Q: A tryptophan stands out at this site, on a helix of the bacterial enamine deaminase RidA. A nanobody lies against it.

The target sequence: MYLAGQTALDAEGRIVPGDVVAQFERALSNLLTALRAAGGEPAQLATLTIYIVDMDDYRAHAREIGAVWRRLAGTRYPATSAVGVARLWDAEALVELQGTAVLPA

The starting nanobody, numbered sequentially rather than by an antibody scheme: EVQLVESGGGLVQPGGSLRLSCVGSGRISRSASMGWYRQAPGQEPEFLARISRSGGTRYADSVKGRFTISRDLAKSTVYLQMDYLKPEDTAVYYCNAVVGVLGREAWGQGTQVTVSS

How do they meet?

A: Every structure and outcome here is a computed prediction, not a measurement. The binder's CDR3 loop sets Leu102 among target Trp69, Tyr77 and their mostly nonpolar neighbors. Nearby, the target displays Arg59, Arg63 and Arg70. All swaps are in the binder, and each round is compared with the baseline, the best design so far.

Q: What comes of Ala32 to Asn, Val101 to Pro and Arg104 to Ile?

A: A predicted gain, and all three enter the baseline. Asn32 reaches target Ala62. Pro101 touches less than valine but keeps the backbone hydrogen bond to target Tyr58, while Ile104 still leans on target Tyr77. Proline may stiffen the loop, though the credit cannot be divided.

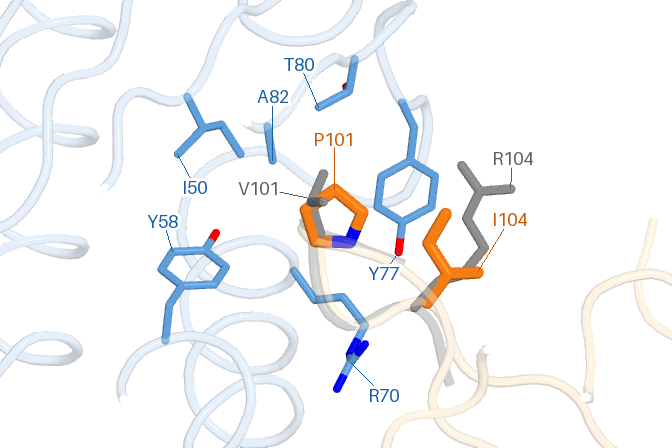
Val101 to Pro and Arg104 to Ile near target Tyr58 and Tyr77, with old side chains gray, new ones orange and target residues blue. Only one of the repeated predictions is pictured each time, with dashes for its possible hydrogen bonds; the text goes by what most predictions agree on, which may be fewer bonds.

Q: Next, Val98 to Trp, Gly100 to Ile and Leu102 to Tyr?

A: This ranks far worse, with no reliable binding arrangement. Val98 rests on target Arg63 and Leu102 fills the nonpolar pocket, so three larger residues may crowd the loop.

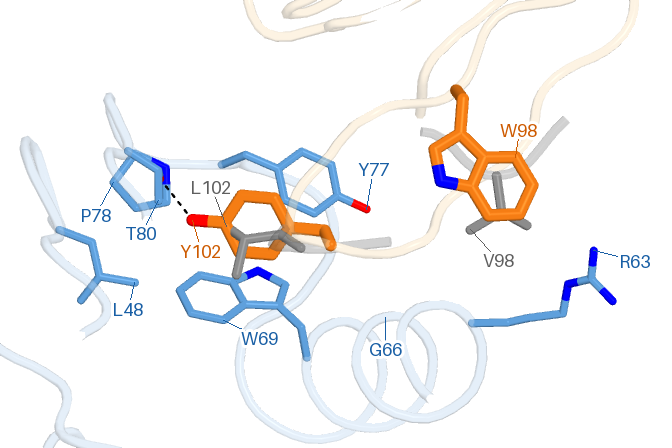
Leu102 to Tyr and Val98 to Trp near target Trp69 and Arg63.

Q: And Pro101 to Leu alone?

A: Predicted affinity is lower. Leucine keeps the bond to target Tyr58 and adds target Thr80 and Ser81, but binder Leu102 loses target Ile50. Proline's constraint may matter more than extra reach.

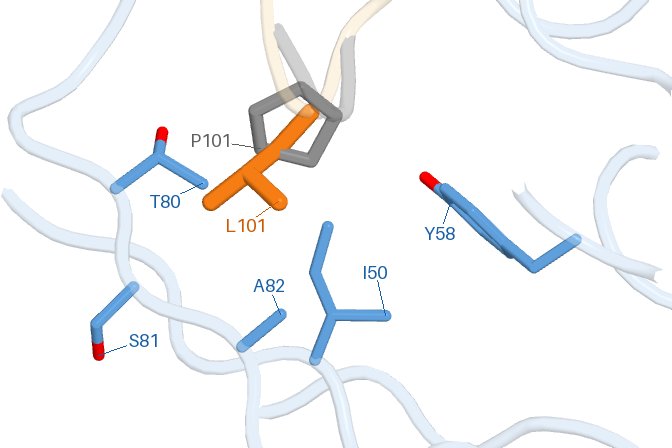
Pro101 to Leu near target Thr80, Ser81 and Ala82.

Q: How about Arg50 to Thr, Arg53 to Met and Gly103 to Pro?

A: A large predicted loss, leaving the complex uncertain. Removing the arginines should ease repulsion from target Arg63 and Arg59. However, Gly103 hydrogen-bonds to target Arg70 through its backbone, which proline could distort.

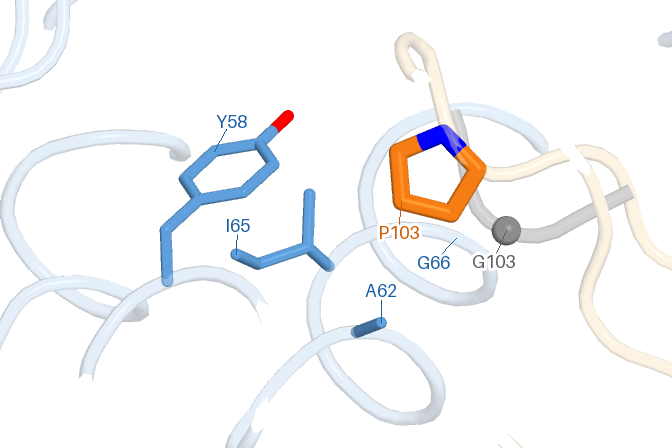
Gly103 to Pro near target Ala62, Ile65 and Gly66.

Q: Pro101 to Arg with Leu102 to Ala?

A: The pair is computed to be strongly unfavorable, and no convincing placement emerges. Alanine probably leaves the pocket underfilled, while arginine brings charge to a spot beside target Ala82.

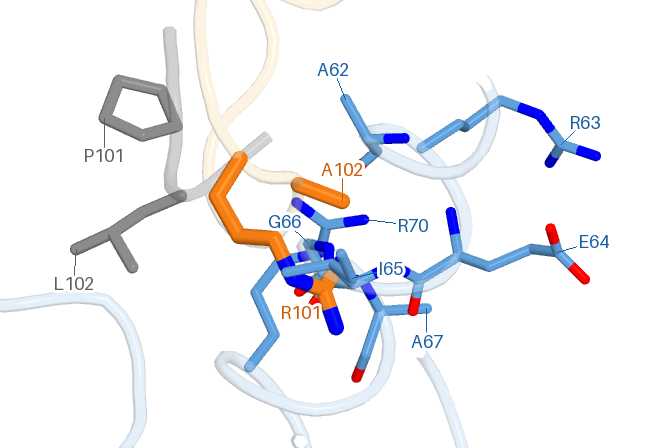
Leu102 to Ala and Pro101 to Arg, overlaid on the baseline pose near target Ile65 and Gly66.

Q: What about Asn32 to Thr with Leu102 to Tyr?

A: It ranks about level, so the baseline stays. Thr32 adds contact with target Arg59. Tyr102 gives up target Phe24, Leu48, Ile50 and Pro78 but hydrogen-bonds to target Thr80 and Arg70, while binder Gly103 loses its bond. New polar contacts may offset lost packing.

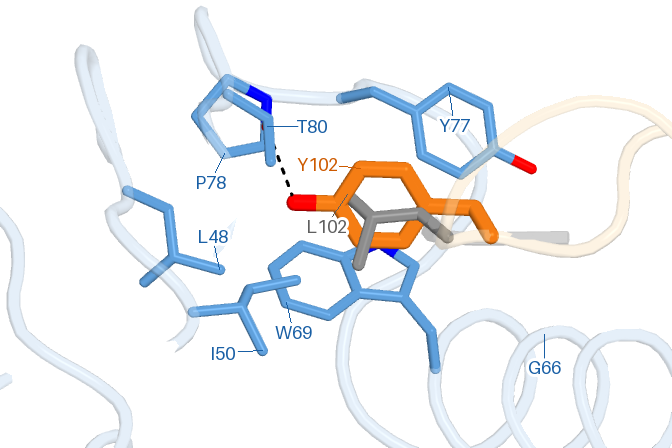
Leu102 to Tyr near target Trp69, Tyr77 and Thr80.

Q: Then Leu102 to Lys and Ile104 to Leu?

A: Predicted affinity is much lower, with no dependable pose. Ile104, on target Tyr77, changes only modestly. The likelier cause is lysine, since burying a charge in a nonpolar pocket is costly.

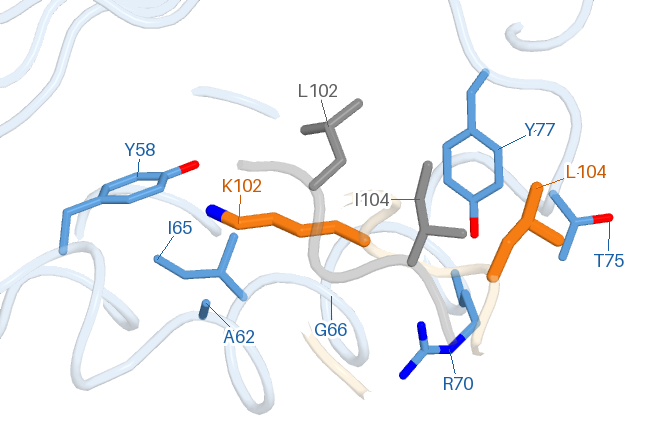
Leu102 to Lys and Ile104 to Leu, overlaid on the baseline pose near target Arg70 and Tyr77.

Q: What does Gly100 to Ser do?

A: It ranks worse. Glycine only grazes target Ala62, and serine makes no lasting contact. Binder Arg53 gains a salt bridge to target Asp56, but binder Asn32 and Glu105 lose packing. The loop may need glycine's backbone freedom.

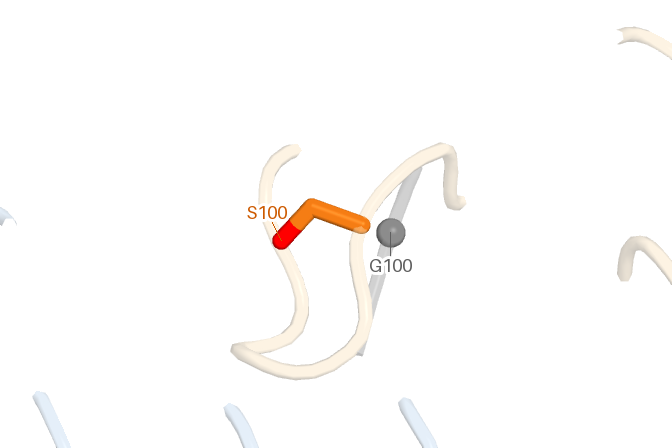
Gly100 to Ser, with no target residue close enough to show.

Q: And Ser29 to Ile, in CDR1?

A: Predicted affinity is essentially unchanged, and the swap is dropped. Neither residue settles against the target, and contact with target Ala62 merely passes from binder Asn32 to Val98.

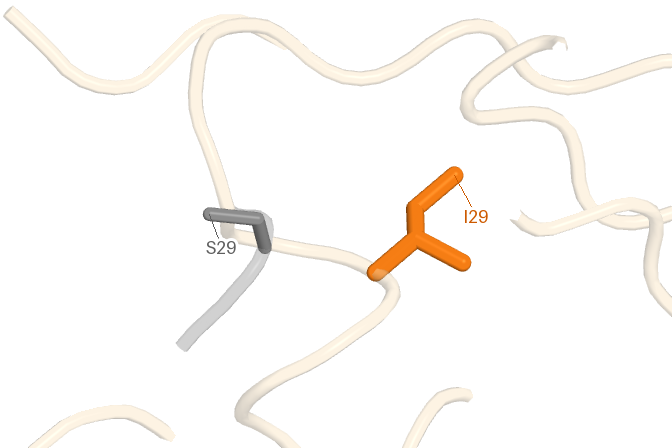
Ser29 to Ile, with the old binder overlaid on the new pose and no target residue nearby.

Q: Pro101 to Val together with Glu105 to Tyr?

A: A heavy predicted loss, with no trustworthy complex. Valine is the starting residue, so suspicion falls on losing Glu105's salt bridge to target Arg70, though that swap is not isolated.

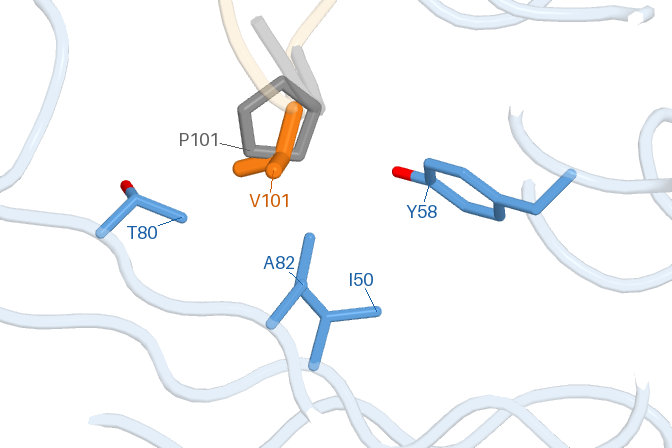
Pro101 to Val near target Ile50, Tyr58 and Ala82.

Q: What if Glu105 to Tyr comes with Pro101 to Thr and Leu102 to Ile?

A: That also ranks far worse, and the binder's position is unresolved. The acid facing target Arg70 is again missing, and two side chains branched near the backbone may fit the pocket poorly.

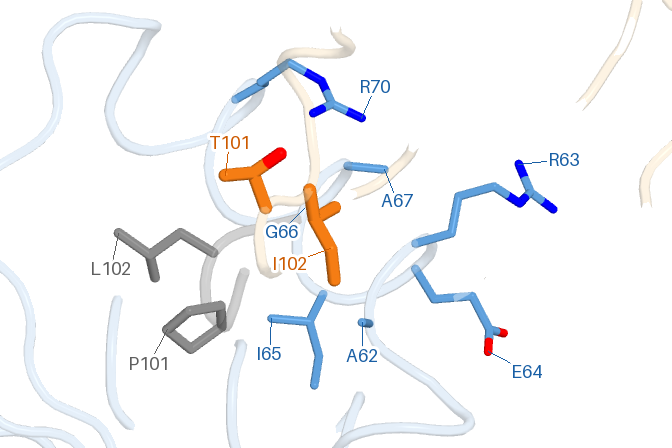
Leu102 to Ile and Pro101 to Thr, overlaid on the baseline pose near target Ile65 and Gly66.

Q: Gly103 to Gln by itself?

A: It is computed to be unfavorable. Glutamine keeps the backbone bond to target Arg70 and adds packing on target Ala62, Arg63 and Gly66, but binder Asn32 and Arg50 lose contacts. A side chain here may nudge the binder off the helix.

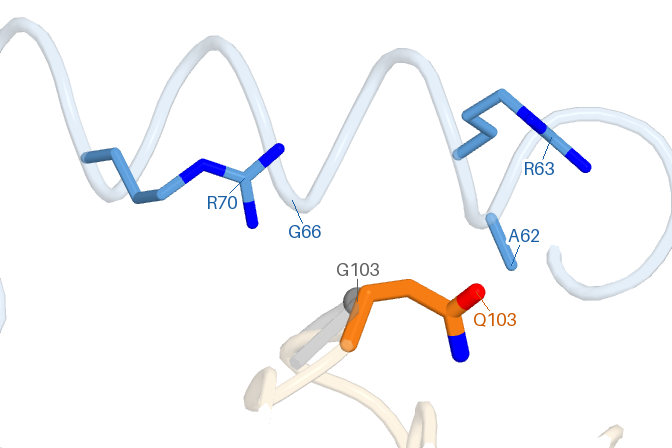
Gly103 to Gln near target Ala62, Arg63 and Gly66.

Q: How do Met34 to Val and Arg53 to Tyr fare?

A: They rank better, and both join the baseline. Arg53 faces the like charge of target Arg59, whereas tyrosine lies against that residue and hydrogen-bonds to target Asp56. Trading repulsion for packing is a plausible reason, although Val34, with no stable target contact, could help indirectly.

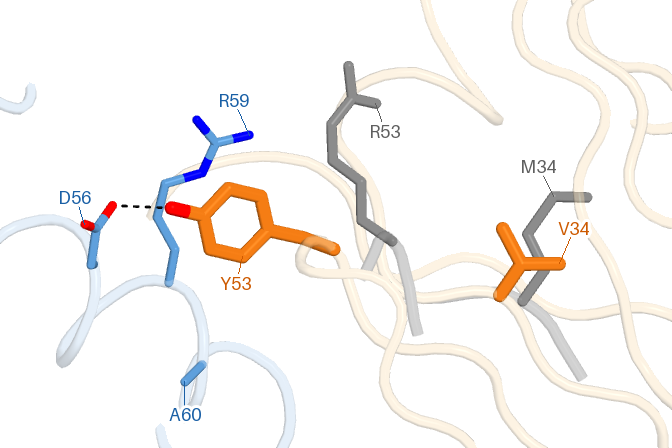
Arg53 to Tyr and Met34 to Val, with target Asp56 and Arg59.

Q: Now Arg50 to Trp, Pro101 to Phe and Leu102 to Trp?

A: Predicted affinity is far lower, and no credible arrangement appears. Arg50's contact with target Arg63 is replaced, and two large rings may overfill the space that proline and leucine occupy.

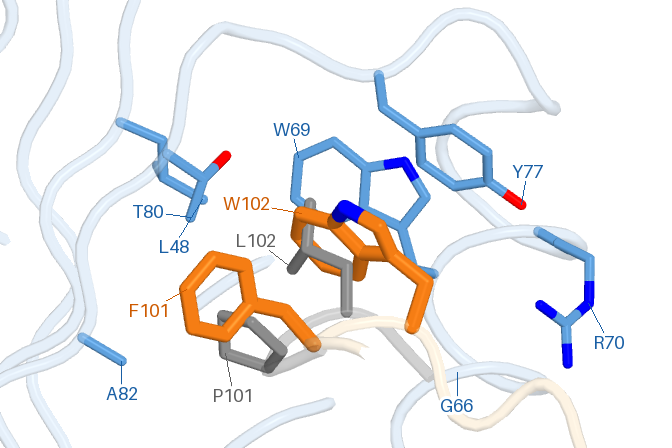
Leu102 to Trp and Pro101 to Phe near target Trp69 and Ala82.

Q: Val98 to Ile?

A: The ranking hardly moves, so valine stays. Both touch target Ala62 and Arg63, and the extra carbon finds no new partner.

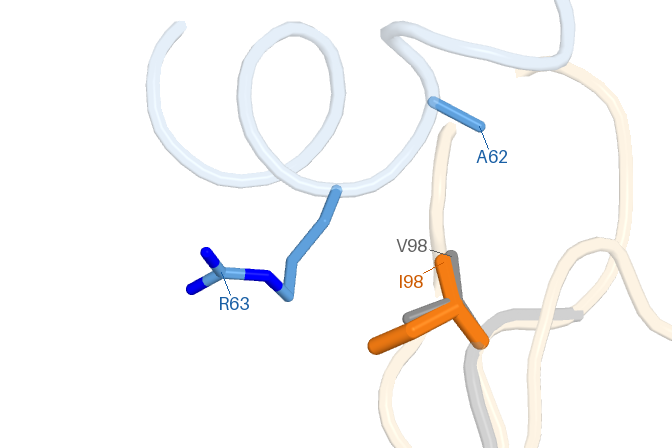
Val98 to Ile beside target Ala62 and Arg63.

Q: And Pro101 to Tyr with Leu102 to Tyr?

A: A predicted loss. Tyr101 trades target Ile50 for Thr80, and Tyr102 again forms hydrogen bonds while leaving target Leu48 and Pro78. Binder Gly103 and Glu105 lose their bond and salt bridge to target Arg70. Since Tyr102 is tolerated in an earlier round, replacing proline may be the greater cost.

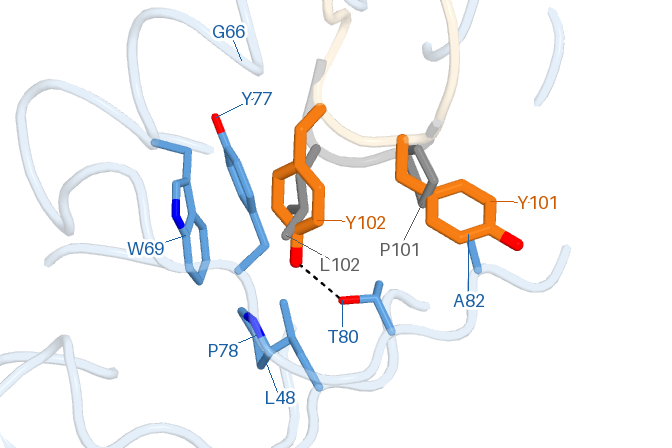
Leu102 to Tyr and Pro101 to Tyr near target Trp69, Thr80 and Ala82.

Q: What happens with Ser31 to Ile?

A: Predicted affinity is much higher, and Ile31 enters the baseline. Both residues make the same backbone hydrogen bond to target Arg59, so the contacts do not explain the gain. Isoleucine might steady CDR1.

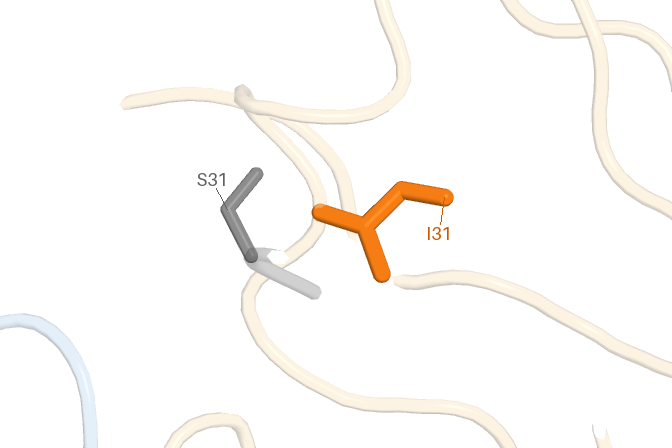
Ser31 to Ile, with the old binder overlaid on the new pose and no target residue close enough to show.

Q: Val98 to Trp plus Ile104 to Tyr?

A: This ranks far worse. Trp98 keeps target Arg63 but loses Ala62, and Tyr104 still meets target Tyr77. Binder residues 101 and 102 gain some packing, yet Glu105's salt bridge to target Arg70 breaks, perhaps because the rings displace the loop.

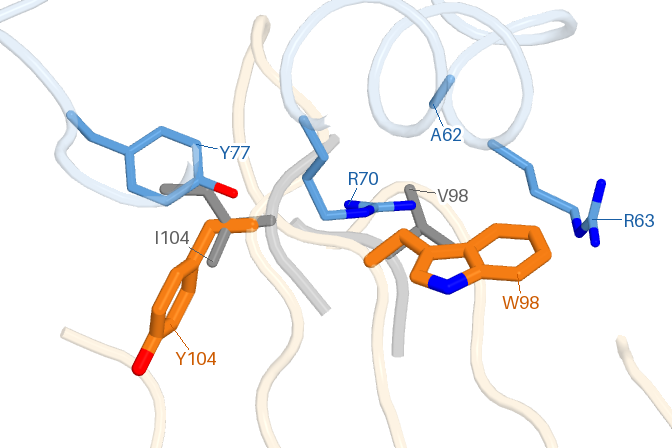
Val98 to Trp and Ile104 to Tyr near target Arg63, Arg70 and Tyr77.

Q: What about Arg50 to Asn and Tyr53 to Asp?

A: Together they are computed to be unfavorable. Asn50 replaces repulsion with a hydrogen bond to target Arg63, which gains other polar partners too, and Asp53 forms a salt bridge with target Arg59. But binder Ile31 and Asn32 lose their hydrogen bonds to that same Arg59, which may outweigh the better charge match.

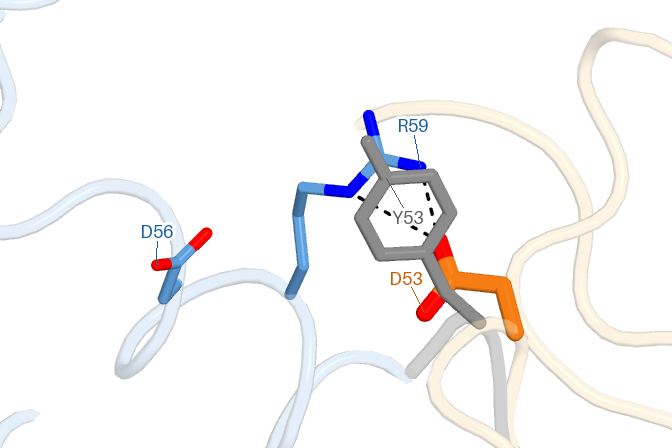
Tyr53 to Asp near target Asp56 and Arg59.

Q: Which design comes out best overall?

A: The one carrying Ile31, Asn32, Val34, Tyr53, Pro101 and Ile104. It ranks far better than the start, with a confidently predicted interface.

Its sequence: EVQLVESGGGLVQPGGSLRLSCVGSGRISRINSVGWYRQAPGQEPEFLARISYSGGTRYADSVKGRFTISRDLAKSTVYLQMDYLKPEDTAVYYCNAVVGPLGIEAWGQGTQVTVSS

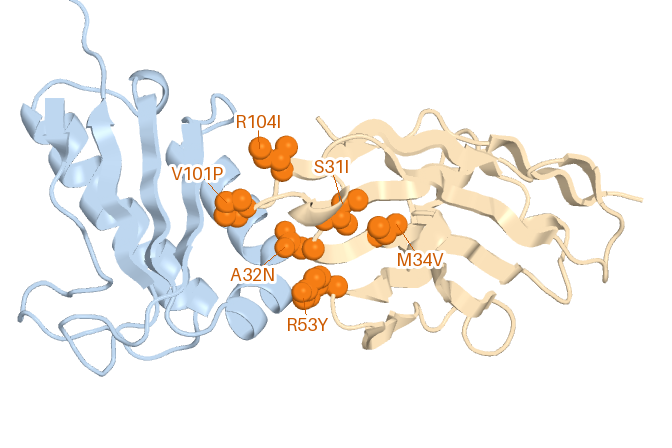
The whole final complex, target pale blue and binder pale orange, with changed side chains as orange spheres.

Q: So what does this target want from a binder?

A: The predictions favor a compact CDR3 tip: Pro101 against target Ile50 and Ala82, Leu102 in the pocket by target Trp69, and glycines at binder positions 100 and 103. Tyrosine at 102 can be tolerated. Alongside, they favor valine or isoleucine at 98, Ile104 on target Tyr77, and acidic Glu105 opposite target Arg70.

Around target Arg59, they favor packing from binder Tyr53 and hydrogen bonds from CDR1, with isoleucine at 31 giving the clearest single-swap gain.

They disfavor replacing that proline or those glycines, and combinations that add several bulky rings, put charge in the pocket or remove Glu105. Extra contacts and matched charges do not ensure a predicted gain when existing ones are lost.